Target, a NUDIX domain-containing protein from Candidatus Saccharibacteria (possibly one domain of it): MKPEIESSFIYNKQKILANWYTVTTKSRIPDLPWQQVYAIGNLNGQVPLITSLTCEKEFNLPGGRTEPGETIEQTIAREMIEECNMRVIEWQPLGYQHLTEPDGKQIFQFRVYAKLEKIGKFVNDPGGGVIKNTMVDLSQVNPLIKYGEIGERMVKLAKKYFTDERSCLEK

Starting nanobody, numbered sequentially along the chain: DVQLQASGGGSVQAGGSLRLSCVASQNITSFYKLGWYRQVPGSQRERVALINRGRISYAGSVEGRFTISRDNAKNSIYLQMNNLKPEDSAVYYCRARGKETYWGQGTQVTVSS

The site had two parts. The nanobody's K33, R95 and R97 faced a charged patch made of the target's R65, E67 and helical residues R78 to E83, while its CDR2 ran along the target's stretch from F122 to K132. All structures were computed, and every verdict on binding came from a predicted interface rather than a measurement.

The first mutant was L50H, in CDR2, where leucine packed against the target's E82. It was computed to be strongly unfavorable relative to the starting design. No reliable pose emerged. A rigid, polar ring probably fitted poorly beside E82, which several binder side chains already surrounded.

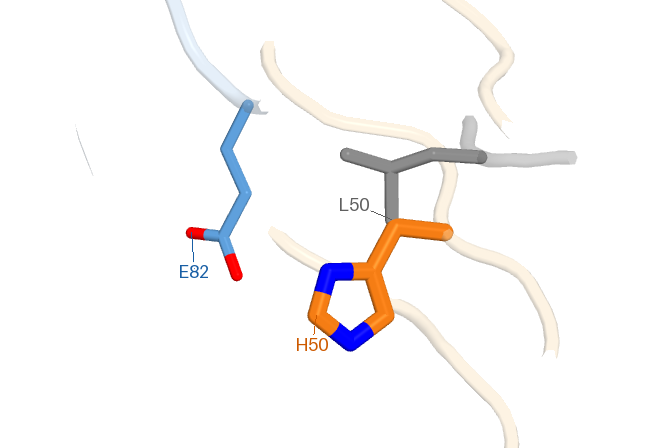
L50H beside the target's E82, with the old side chain gray, the new one orange and the target's residues blue. Dashes in these pictures mark polar contacts in a single prediction; a bond that most other predictions lack is treated as absent in the text.

R97Y replaced a CDR3 arginine that formed a salt bridge with the target's E67 but lay near the positive R65 and R78. The computed effect was unfavorable. Tyrosine hydrogen-bonded to E82, and the binder's I51 met D125, but the salt bridge went, as did the contacts of the binder's R53 with V130. Pairing with glutamate apparently mattered more than relief from like charges.

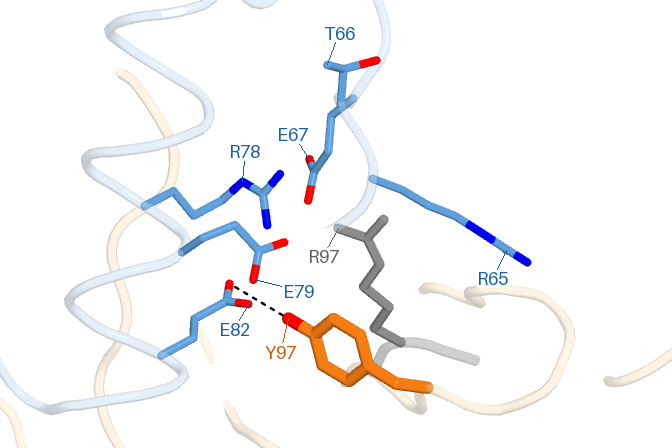
R97Y with the target's R65, E67, R78, E79 and E82.

K33Y and G54N came together. K33, in CDR1, formed salt bridges with the target's E79, E82 and E83, and G54, in CDR2, made a backbone hydrogen bond with D125. The pair was computed to be highly unfavorable, and the mutant could not be placed with confidence. Lost charge, crowding at position 54 or both could have been responsible.

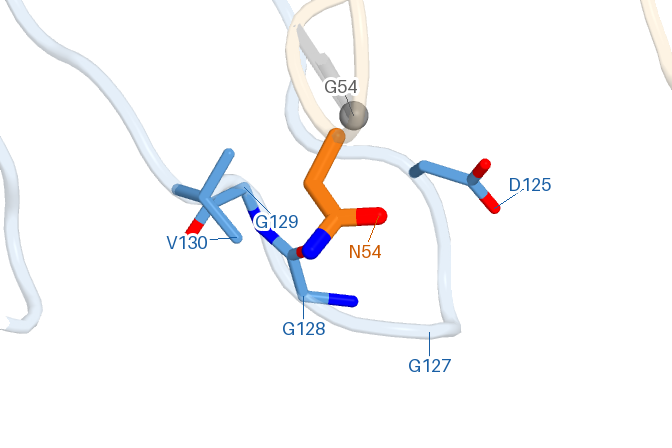
G54N overlaid on the earlier pose, with the target's D125 and G127 to V130.

G98Y altered a CDR3 glycine whose backbone hydrogen-bonded to the target's R65. This was computed to be about neutral, and the starting design remained the running best. Tyrosine found no stable partner, and the binder's R53 stopped packing on V130. The bond to R65 therefore seemed dispensable.

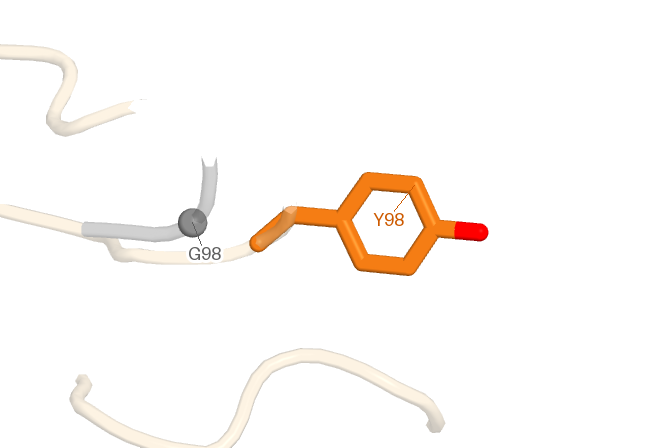
G98Y, with no target residue near enough to draw.

The next mutant combined L50Q and G54W, at the leucine against the target's E82 and the glycine bonded to D125. It was computed to be far less favorable than the running best, with no dependable pose. Glutamine may have weakened the packing and tryptophan may have been too bulky, but their effects could not be separated.

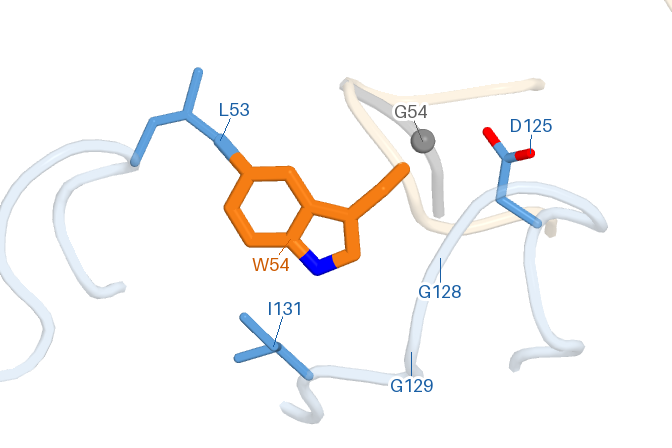
G54W with the target's L53, D125, G128, G129 and I131.

G54Y was paired with T101I, which replaced a CDR3 threonine hydrogen-bonded to the target's E67. The computed result was strongly unfavorable. The binding geometry was left uncertain. Isoleucine has no hydroxyl to offer E67, and tyrosine may have crowded the loop around D125.

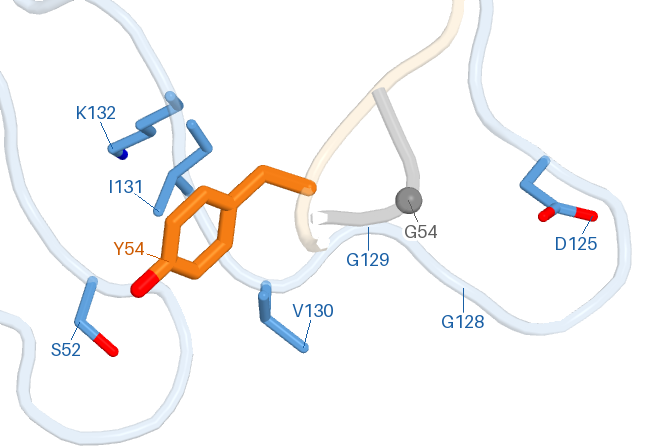
G54Y overlaid on the earlier pose, with the target's D125 and G128 to K132.

K33H changed only the lysine that reached the target's E79, E82 and E83. It was computed to be unfavorable. Histidine made a hydrogen bond to E83, but the salt bridges and the packing on E82 disappeared. Shorter and mostly uncharged, it was probably a poor substitute for lysine in this acidic cluster.

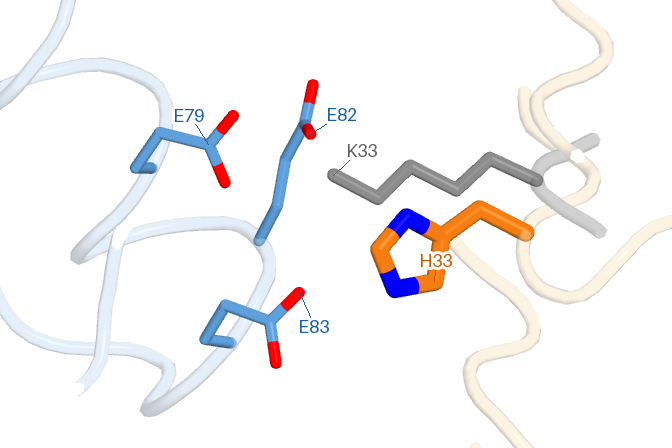
K33H with the target's E79, E82 and E83.

R55D reversed the charge of a CDR2 residue that packed on the target's F122, I131 and K132 and hydrogen-bonded to the backbone of I131. This replacement was computed to be unfavorable. Aspartate kept those contacts except the one with K132, while the neighboring R53 lost its hold on V130. A short, negative side chain probably suited the hydrophobic F122 and I131 poorly.

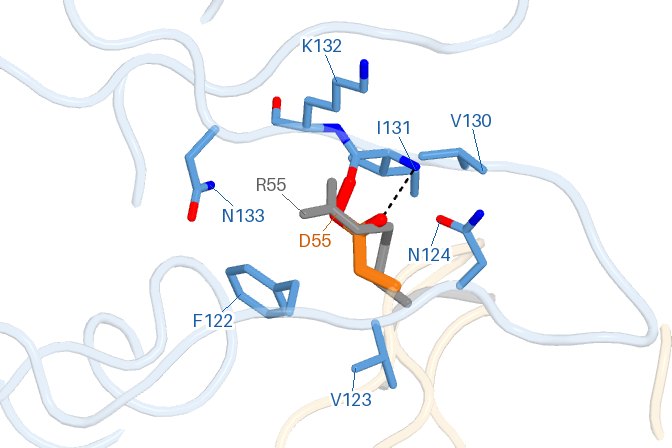
R55D with the target's F122, I131 and K132.

I56Q replaced a CDR2 isoleucine that packed on the target's V123 and D125 and made a backbone hydrogen bond with V123. It was computed to be favorable and became the running best. Glutamine kept both interactions with V123 and hydrogen-bonded to D125. The likely benefit was a polar partner for an aspartate that had rested against hydrocarbon.

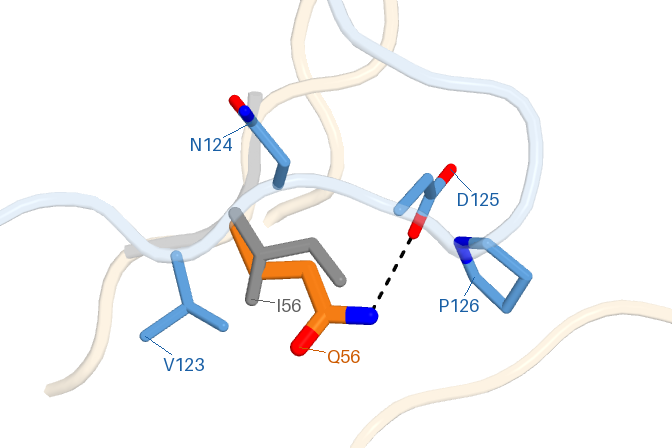
I56Q with the target's V123, N124, D125 and P126.

With Q56 carried forward, the next mutant added G54S and R97K. G54 still bonded to the target's D125, while R97 now formed salt bridges with E67, E79 and E82 and a hydrogen bond to the backbone of R65. Together they were computed to be highly unfavorable, and no trustworthy pose was obtained. Even serine may have been too much at position 54, or lysine may have failed to reproduce arginine's spread of bonds.

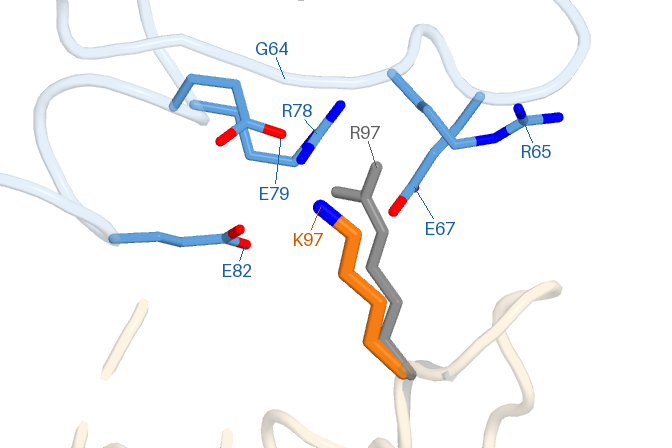
R97K overlaid on the earlier pose, with the target's R65, E67, R78, E79 and E82.

G54E was tested alone, at the glycine whose backbone met the target's D125. The computed outcome was strongly unfavorable, with no settled pose. Repulsion from D125 was one possible cause, and a lack of room for the side chain was another.

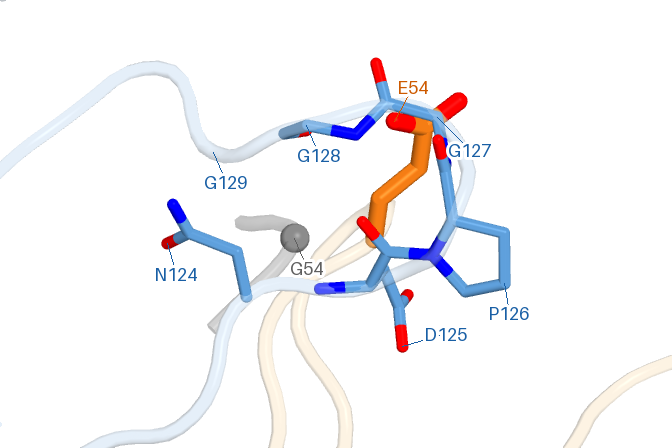
G54E overlaid on the earlier pose, with the target's N124 to G129.

T29S, at a CDR1 position with no stable target contact, was combined with Q56I, which removed the glutamine bonded to the target's D125. The mutant was computed to be unfavorable. S29 made no lasting contact either. I56 kept the interactions with V123 but lost the bond to D125, and a new salt bridge from the binder's R70 to D125 apparently did not compensate. This agreed with the earlier preference for glutamine, although T29S could have contributed.

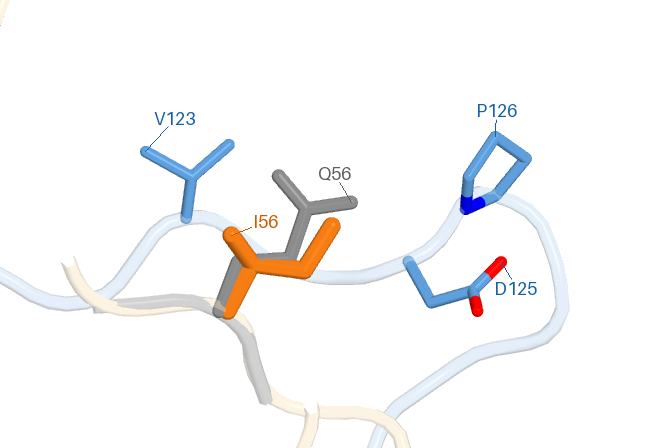
Q56I with the target's V123, D125 and P126.

S57N and R97S changed a CDR2 serine packed on the target's N85 and F122, and the arginine spanning E67, E79 and E82. The combination was computed to be very unfavorable. Its placement on the target was unresolved. Serine could not supply the salt bridges and asparagine may have been cramped, so neither could be singled out.

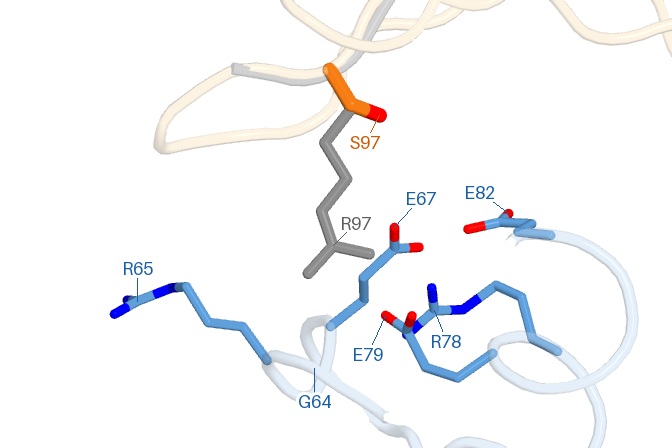
R97S overlaid on the earlier pose, with the target's R65, E67, R78, E79 and E82.

G54K put a positive charge at the glycine bonded to the target's D125. It was computed to be strongly unfavorable and gave no reliable pose. Since both charges fared badly on their own, and every mutant with a neutral replacement here did too, charge was an unlikely explanation. The position probably needed glycine's small size or backbone flexibility.

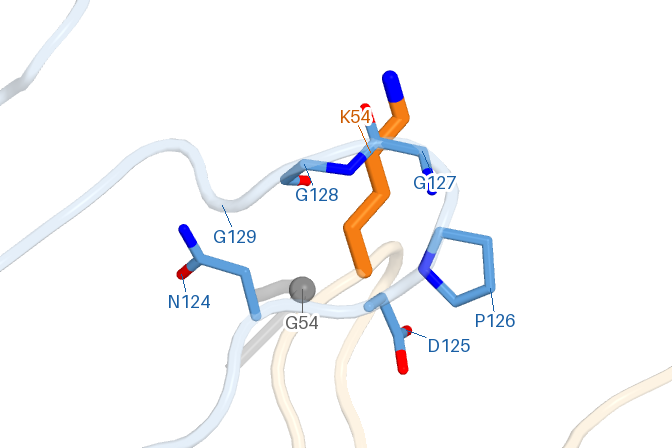
G54K overlaid on the earlier pose, with the target's N124 to G129.

R55L and Y58F were both in CDR2. In the running best, R55 packed on the target's F122, I131 and K132 and hydrogen-bonded to N133 and the backbones of E83 and I131, while Y58 only grazed N85 and I119. The pair was computed to be favorable and became the running best. L55 kept just the packing on F122 and I131, F58 also brushed V123, and the binder's framework R47 gained a hydrogen bond to the backbone of I81. Leucine may have suited its hydrophobic neighbors better than arginine or aspartate, but neither replacement was tested alone.

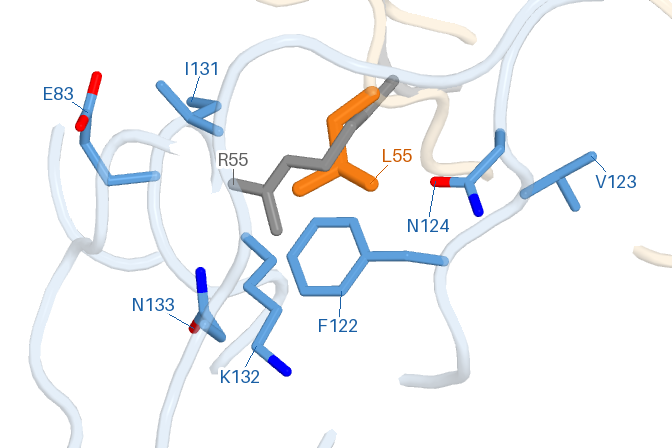
R55L with the target's E83, F122, I131, K132 and N133.

The best design overall carried R55L, I56Q and Y58F. Its predicted binding was far more favorable than that of the start, with moderate confidence in the modelled interface.

Final sequence: DVQLQASGGGSVQAGGSLRLSCVASQNITSFYKLGWYRQVPGSQRERVALINRGLQSFAGSVEGRFTISRDNAKNSIYLQMNNLKPEDSAVYYCRARGKETYWGQGTQVTVSS

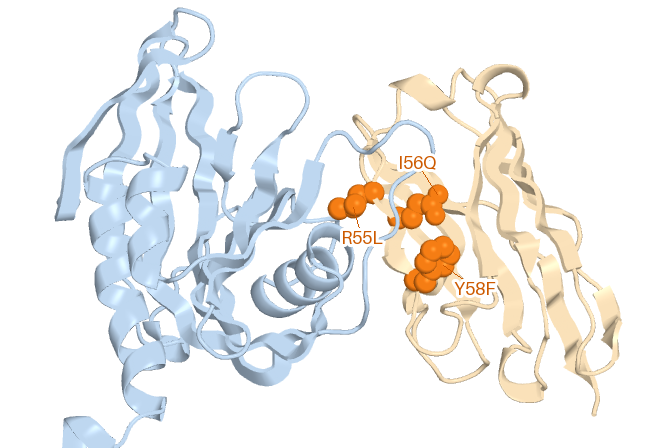
The final complex, with the target pale blue, the binder pale orange and the side chains that differ from the start as orange spheres.

Against this target, the predictions favored positive side chains facing the glutamates: the binder's K33 for E79, E82 and E83, and R97 for E67 and E79. Leucine was preferred to histidine at binder position 50, against E82. The binder's Y37, R47, N52 and R95 also contacted the helix, but were never varied.

Along the target's F122 to K132 stretch, the predictions favored keeping the CDR2 backbone bonds, with glycine at 54 and a glutamine at 56 that could both pack on V123 and bond to D125. Leucine at 55, against F122 and I131, was favored in combination with phenylalanine at 58. They argued against any of the tested side chains at 54, an acid at 55, and giving up the positive charge at 33 or 97, while an aromatic ring at 98 offered no computed gain.